The target was a putative nucleotidyltransferase domain protein from Vecturithrix granuli: MTLNHEFVCILLKNTNTMVFIHKGTYPMKTQQSDAAYLPALPAHIQPQIAQIIRSFANDTKQLLHENIRAEYLFGSYATNRQTPQSDIDILIIVNHFTHDLQRQVSGLAADYSLKYDLYISPIVQDISAWEKNQYYHTLFYRDIIQQGIQL

The starting design was a 78-residue minibinder: MSEEEKEKIRELLQRFQDRLSEIRQLEQAEENPQQRYGYRGDPEETRPILAALRREYRKRKKEMKETLKQAREYLKKE

Folding the sequences together gives this model.
Amino acid sequence: MTLNHEFVCILLKNTNTMVFIHKGTYPMKTQQSDAAYLPALPAHIQPQIAQIIRSFANDTKQLLHENIRAEYLFGSYATNRQTPQSDIDILIIVNHFTHDLQRQVSGLAADYSLKYDLYISPIVQDISAWEKNQYYHTLFYRDIIQQGIQL
Amino acid sequence: MSEEEKEKIRELLQRFQDRLSEIRQLEQAEENPQQRYGYRGDPEETRPILAALRREYRKRKKEMKETLKQAREYLKKE
């Protein structure tokens, strides 16, 4: 039941998509005071972008709490091959994957895209899938182990 | 601009981000069939699937970028 006065409809011409804007309030997250416990990022990453990556990692740790097992920066930003159009690739390994958890992480990434015009590409992976990557020594596993930066 | 309007735009971008994440997971599974099947897959069968997934990823990401640009312009005018 759309009751009501909580939605405004707009047309996004590029996608031919009607967007309903909900009146509810959702606070923007702030950078956390505990960011100092995150590992240092490599010097090839611009300091402003490094701060954003650390802020996102801190937010995901607070969102996921005890469910998070590990978090890695990988891809072009980890290997100094990034361009302004590159995704910031982040792997998040969790004890118990659910689609709702994936939606929450996606929401966090969307917040950062809206605020900073950066494209954070998080992959949330269950620990069992990560253990299979490890067991089979997949290309993905080897990329993370050889080039990934723990967040 | 109201926090409510920002939330609806966030939800739209969240749906785009969810779809991009799904495509990335499918790509990873096609690149590493041992993880999905427990045995070696046939690379000749996976290569066209992987190419299609990468094409879809780029298309969806472009759509998300254009949607974000339009949403920001709308939010500024309010």
């Amino acid at each position: 039941m759309t009751l009501n006065h909580e939605f405004v409809c707009i047309l996004l011409k590029n996608t031919n998509t009607m967007v309903f804007i909900h009146k509810g309030t959702y606070p923007m997250k702030t950078q956390q005071s505990d960011a100092a416990y995150l590992p240092a990022l490599p010097a090839h990453i611009q300091p402003q972008i490094a701060q954003i990556i650390r802020s996102f990692a801190n937010d995901t740790k607070q969102l996921l709490h005890e469910n998070i097992r590990a978090e890695y920066l990988f891809g072009s930003y980890a290997t100094n091959r990034q361009t302004p159009q590159s995704d910031i690739d982040i792997l998040i390994i969790v004890n118990h994957f659910t689609h709702d958890l994936q939606r929450q992480v996606s929401g966090l990434a969307a917040d950062y895209s809206l605020k900073y015009d950066l494209y954070i590409s998080p992959i949330v992976q269950d620990i069992s899938a990560w253990e299979k990557n490890q067991y089979y020594h997949t290309l993905f596993y080897r990329d993370i182990i050889q080039q990934g930066i723990q967040l | 601009m109201s926090e409510e309007e920002k939330e609806k735009i966030r939800e739209l971008l969240q749906r785009f981000q969810d779809r991009l994440s799904e495509i990335r997971q499918l790509e990873q599974a096609e690149e590493n069939p041992q993880q999905r099947y427990g045995y070696r897959g046939d690379p000749e069968e996976t290569r066209p699937i992987l190419a299609a997934l990468r094409r879809e990823y780029r298309k969806r990401k472009k759509e998300m970028k254009e949607t974000l640009k339009q949403a920001r312009e709308y939010l500024k005018k309010e």

The site included the target's helix around Arg103 to Leu114, a strand at Ile120 to Val124, the acidic Asp87 and Asp89, and a patch around Phe140. Binder helix 1 ran across the helix and strand, while helix 3 met target Asp87, Leu114 and Tyr119. All structures were modelled, and every effect on binding was judged from a computed assessment of the interface, not from measurement.

## Step 1: Position 67

With p.Thr67Gln, predicted binding was greatly reduced. Thr67, in binder helix 3, had no lasting target contact, yet the variant could not be placed reliably. The contacts did not explain the loss.

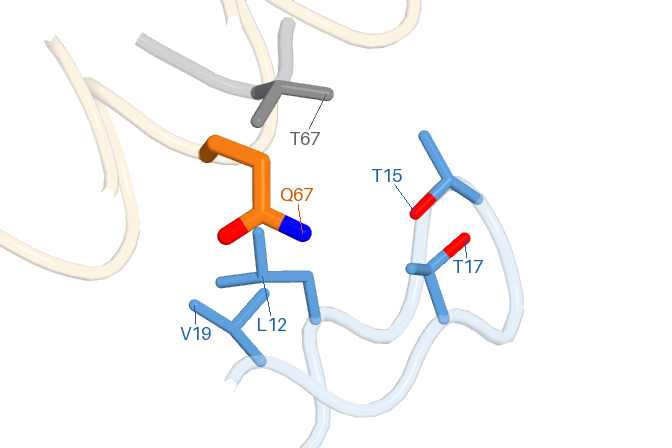
Mutation p.Thr67Gln laid onto the earlier pose, with the old side chain gray, the new one orange, and target Leu12, Thr15, Thr17 and Val19 blue. These views use one predicted model apiece and draw its polar contacts as dashes; some don't hold up in repeat predictions, and the text doesn't count them.

## Step 2: Position 68

Mutation p.Leu68Val was computed to be favorable, and this variant became the current lead. Leucine in helix 3 had rested against target Ser113, Leu114 and Tyr119, and valine gave up Leu114. The binder shifted, and its Gln25 gained a hydrogen bond to target Gln102. The shorter hydrophobic side chain may have let the helices settle more comfortably.

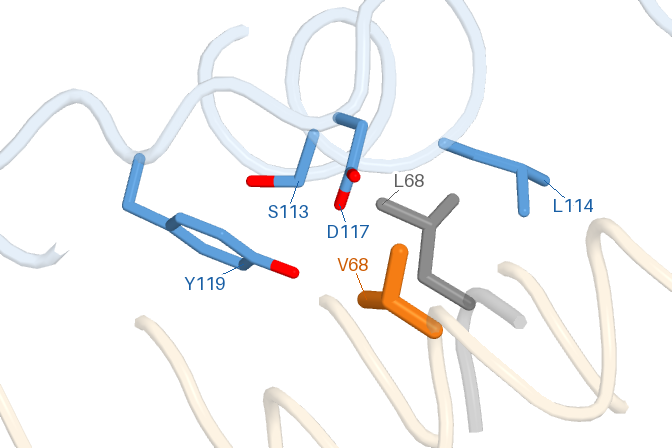
Mutation p.Leu68Val beside target Ser113, Leu114 and Tyr119.

## Step 3: Positions 25 and 72

The pair p.Gln25Leu/p.Arg72Gln was expected to hurt binding. Binder Gln25 had hydrogen-bonded to target Gln102 and the Val124 backbone, whereas nonpolar leucine only touched target Ile123. Glutamine at 72 kept arginine's bond to the target Leu114 backbone but no longer reached Lys115 or Asp117. Either mutation could have been responsible.

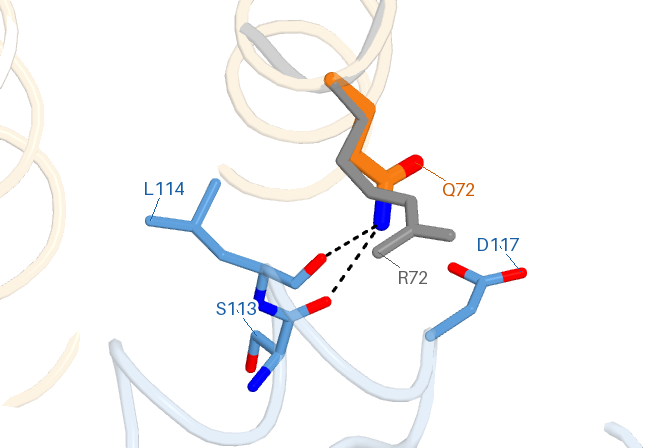
Mutation p.Arg72Gln near target Ser113, Leu114 and Asp117.

## Step 4: Positions 10 and 17

For p.Arg10His/p.Gln17Leu, both in helix 1, predicted binding was reduced. Histidine touched more of the target helix but replaced arginine's salt bridge to target Asp111 with a hydrogen bond. Leucine lost glutamine's bond to the target Ig120 backbone position, Ile120. Broader packing apparently did not compensate.

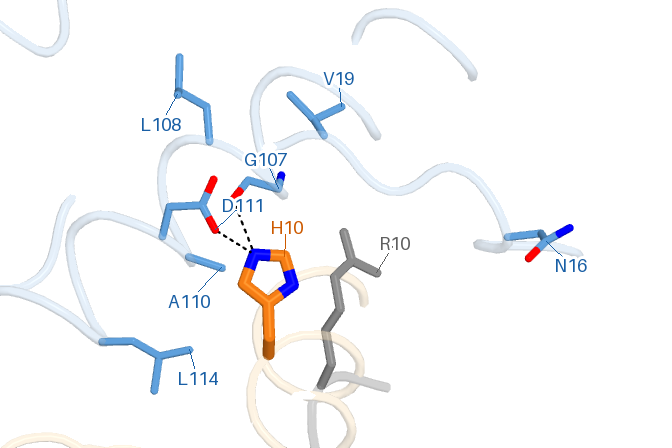
Mutation p.Arg10His with target Gly107, Ala110, Asp111 and Leu114.

## Step 5: Positions 28 and 68

The combination p.Gln28Thr/p.Val68Tyr was computed to be unfavorable. Threonine preserved the contact with target Phe140, and tyrosine added target Ala110 and Leu114 to valine's partners. The ring may have displaced the binder, consistent with step 2, although its effect was not isolated.

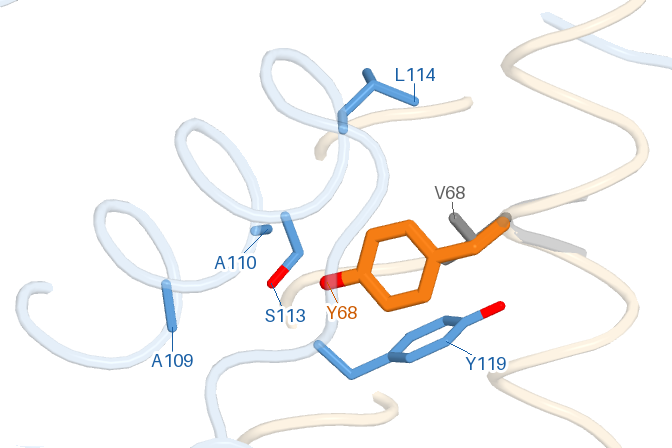
Mutation p.Val68Tyr among target Ala110, Ser113, Leu114 and Tyr119.

## Step 6: Positions 3 and 57

After p.Glu3Lys/p.Tyr57Phe, predicted binding was sharply reduced. Phenylalanine lacked the hydroxyl through which binder Tyr57 had bonded to target Asp87, a plausible cause. Position 3 made no persistent contact in either form, but an effect of its charge reversal could not be excluded.

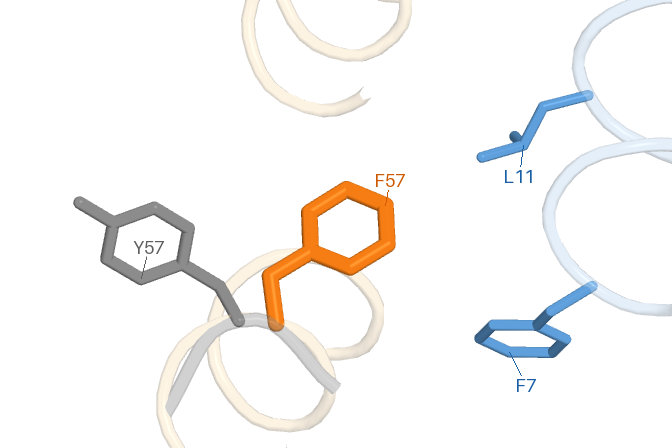
Mutation p.Tyr57Phe with target Phe7 and Leu11.

## Step 7: Position 17

On its own, p.Gln17Leu was expected to hurt binding. Leucine kept the packing against target Ser106 and Ala109 and added Ala110, but could not bond to the Ile120 backbone. Binder Ser21 also lost its bond to target Pro122, suggesting that glutamine helped align helix 1 with the strand.

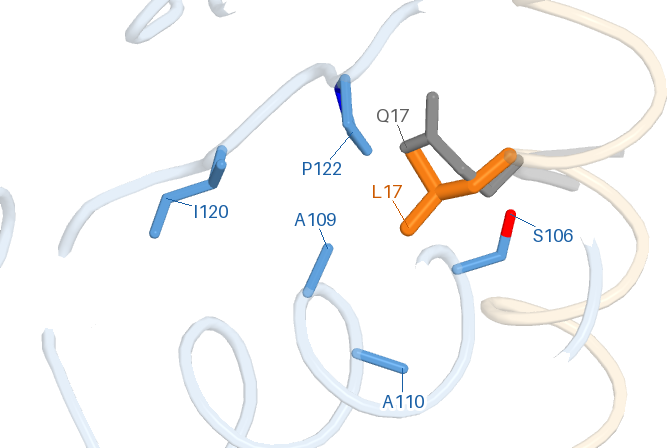
Mutation p.Gln17Leu near target Ser106, Ala109, Ala110 and Ile120.

## Step 8: Position 24

Mutation p.Arg24Phe reduced predicted binding. From helix 1, arginine had formed a salt bridge with target Asp89 and a hydrogen bond with Ser121. Phenylalanine retained contact with target Ile123 and reached Phe140, but its uncharged ring probably suited this acidic spot less well.

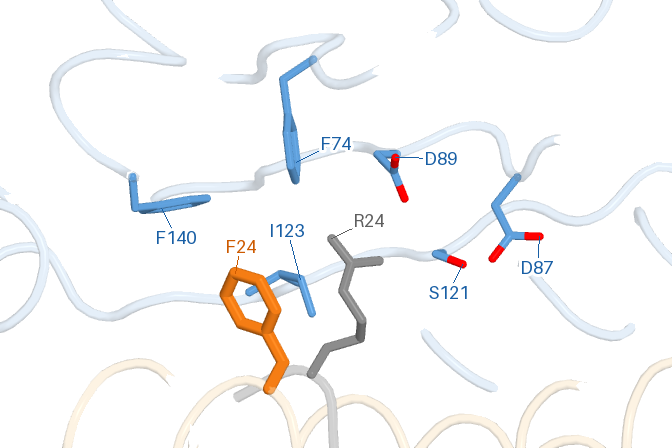
Mutation p.Arg24Phe among target Asp89, Ser121, Ile123 and Phe140.

## Step 9: Positions 18 and 28

Together, p.Asp18Ser/p.Gln28Trp were computed to be strongly unfavorable. Serine kept the hydrogen bond to target Ser106 but lost aspartate's contact with the positively charged Arg103. Tryptophan touched target Asn133 as well as Phe140. The lost charge, the added bulk or both may have mattered.

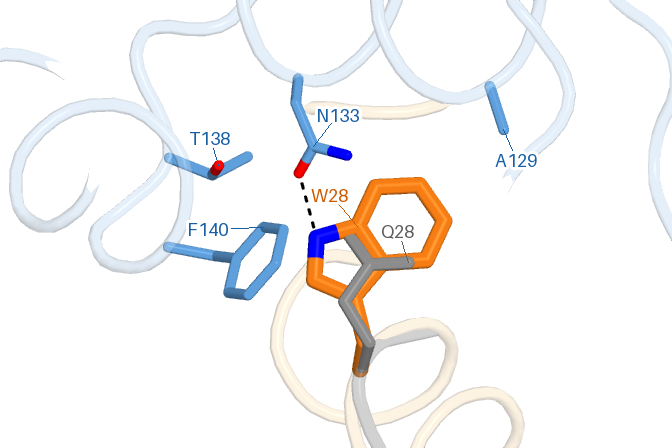
Mutation p.Gln28Trp beside target Asn133, Thr138 and Phe140.

## Step 10: Positions 7 and 13

With p.Glu7Asp/p.Leu13Val, predicted binding was essentially unchanged, and neither mutation was kept. Position 7 stayed out of steady contact, while valine retained leucine's partner, target Leu114, and added Ala110. Both exchanges preserved side-chain character, which probably explained their tolerance.

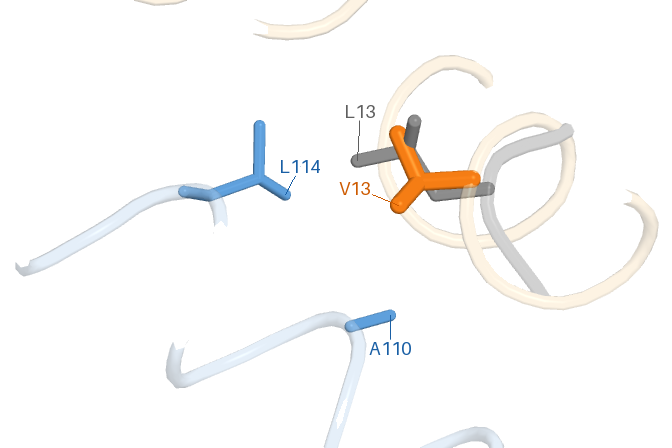
Mutation p.Leu13Val with target Ala110 and Leu114.

## Step 11: Positions 35 and 71

The pair p.Gln35Lys/p.Ala71His was expected to hurt binding severely. Gln35 in binder helix 2 had grazed target Lys132 and Tyr136, and Ala71 in helix 3 had brushed target Leu114. Neither replacement held a contact, and binder Ser21 and Gln25 lost hydrogen bonds. Repulsion from target Lys132 or crowding at position 71 was possible, but the contacts did not settle the cause.

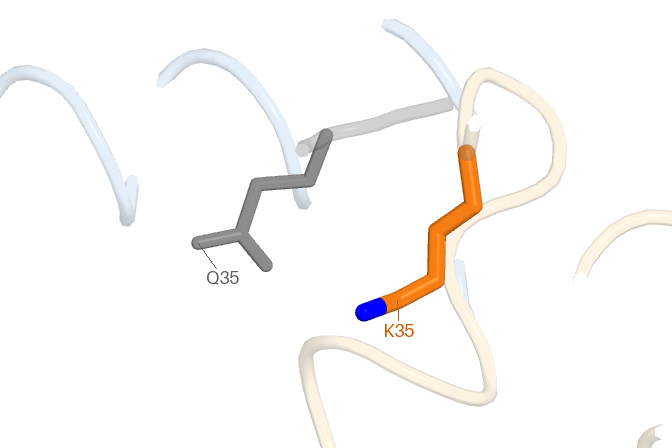
Mutation p.Gln35Lys, with no target residue near enough to draw.

## Step 12: Positions 24 and 72

For p.Arg24Glu/p.Arg72Met, predicted binding was greatly reduced, and no dependable complex emerged. Glutamate would have put a negative charge where arginine had paired with target Asp89. Methionine could not have reproduced arginine's bonds to the backbone of target Leu114 and Lys115. Either could have disrupted the interface.

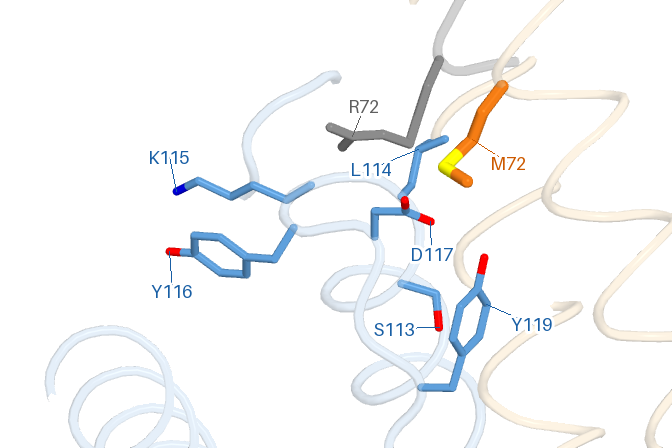
Mutation p.Arg72Met laid onto the earlier pose near target Leu114, Lys115 and Asp117.

## Step 13: Positions 28 and 65

With p.Gln28Ile/p.Lys65Val, predicted binding was improved, and both joined p.Leu68Val in the current lead. Glutamine had touched target Phe140, and isoleucine spanned both Phe140 and Ile123. Valine maintained lysine's contact with target Tyr119. Better hydrophobic matching may have outweighed the loss of binder Arg24's bond to target Ser121, though neither mutation could be credited separately.

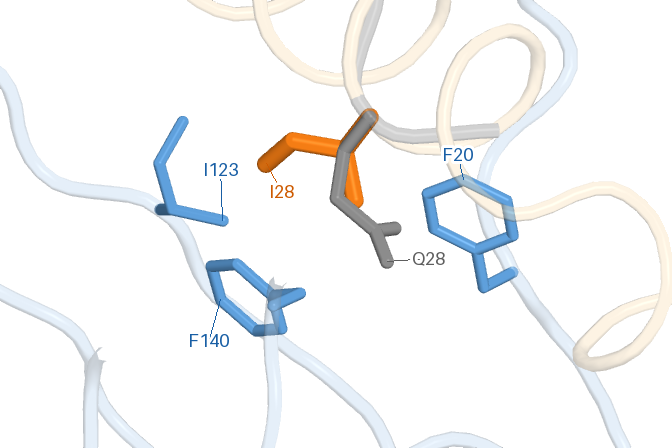
Mutation p.Gln28Ile among target Phe20, Ile123 and Phe140.

## Step 14: Position 72

Made alone in the current lead, p.Arg72Gln was computed to be highly unfavorable, leaving the binder's placement uncertain. Arginine had bonded to the backbone of target Leu114 and Lys115 and lain against Asp117. Its length and positive charge probably suited this helix end, where carbonyl groups lay near an acidic residue.

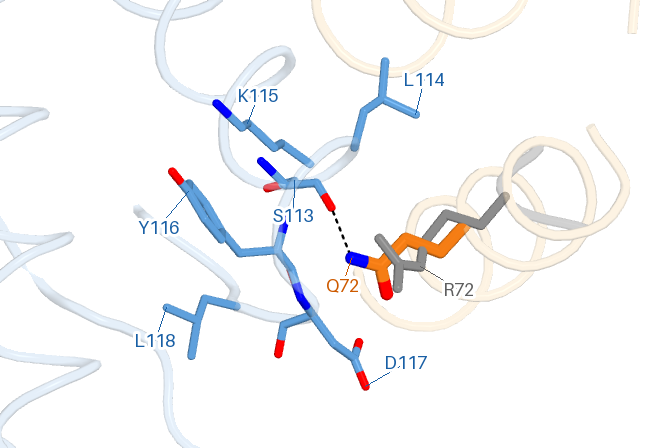
Mutation p.Arg72Gln beside target Leu114, Lys115 and Asp117.

## Step 15: Positions 17 and 25

The double mutation p.Gln17Leu/p.Gln25Leu was expected to hurt binding greatly. Position 17 exchanged target Ser106 for Ala110, and position 25 traded its bond to the target Val124 backbone for contact with Ile123. Binder Ser21 and Asn32 lost backbone bonds, and binder Ile28 left target Ile123, suggesting that helix 1 had slipped out of alignment.

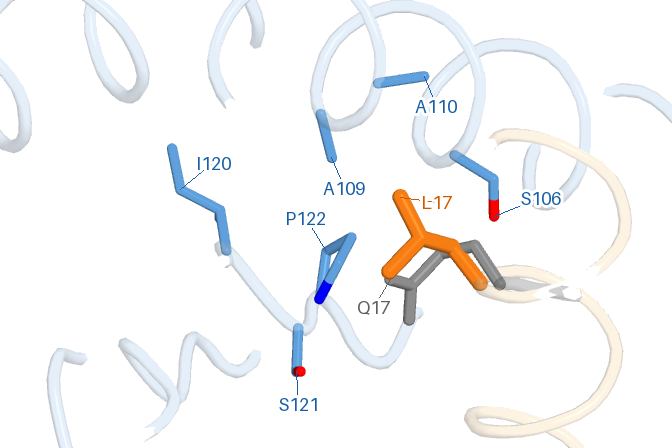
Mutation p.Gln17Leu with target Ser106, Ala109, Ala110 and Pro122.

## Step 16: Positions 56 and 72

After p.Glu56Tyr/p.Arg72Phe, predicted binding was sharply reduced, with no trustworthy arrangement of the two chains. Binder Glu56 had lacked a regular partner, so losing arginine's backbone bonds was the likelier, though unproven, cause.

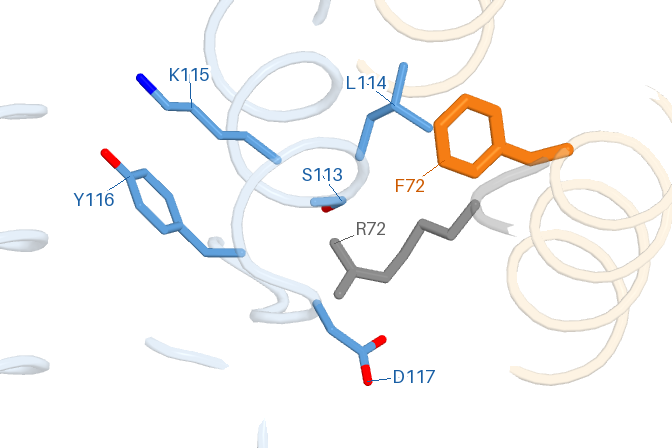
Mutation p.Arg72Phe laid onto the earlier pose near target Leu114, Lys115 and Asp117.

## Step 17: Positions 35 and 49

The combination p.Gln35Met/p.Ile49Glu was computed to be strongly unfavorable, and the binder adopted a different pose. Methionine lost the hydrogen bond that Gln35 made to target Asn133 in the current lead. Position 49 had no stable target contact before or after, although a new charge might have disturbed the binder's own packing.

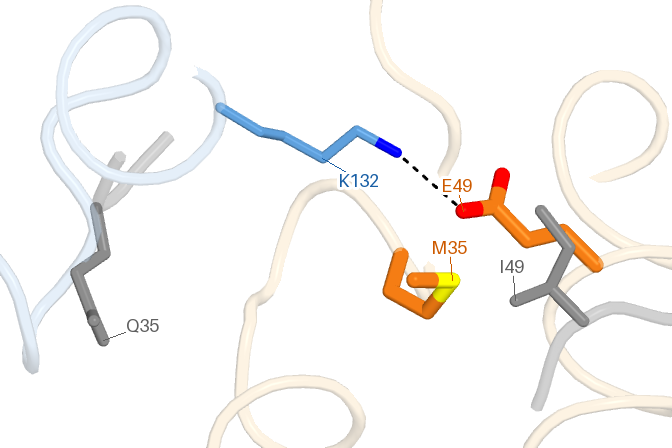
Mutations p.Gln35Met/p.Ile49Glu with target Lys132.

## The resulting design

The best design, p.Gln28Ile/p.Lys65Val/p.Leu68Val, had a confidently modelled interface and greatly improved predicted binding over the start: MSEEEKEKIRELLQRFQDRLSEIRQLEIAEENPQQRYGYRGDPEETRPILAALRREYRKRKKEMVETVKQAREYLKKE

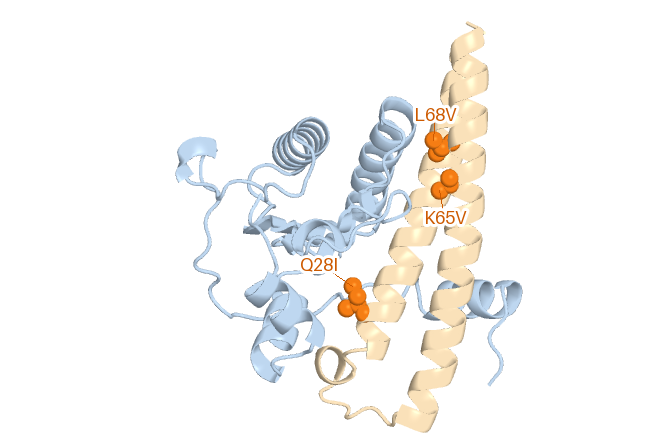
The final complex, with the target pale blue, the binder pale orange and the mutated side chains as orange spheres.

The predictions favored a binder with polar anchors and compact hydrophobic contacts. Along helix 1, Gln17 lay against the target helix, Ser21 and Gln25 bonded to the strand backbone, and Arg24 paired with target Asp89. On helix 3, Arg72 supplied a long, charged hydrogen-bond donor at the end of the target helix. Single mutations supported keeping Gln17, Arg24 and Arg72. Evidence for Gln25, and for binder Arg10, Asp18, Gln35 and Tyr57 facing target Asp111, Arg103, Asn133 and Asp87 respectively, came only from paired mutations.

Branched hydrophobic side chains were favored at the packing positions: valine at 68 against target Ser113 and Tyr119 and, as a pair, isoleucine at 28 against target Ile123 and Phe140 with valine at 65 against target Tyr119. The predictions argued against trading polar anchors for extra nonpolar contact and, less directly, against large aromatic rings at 28 and 68. They also warned against assuming that a position without target contacts, such as binder Thr67, was free to change.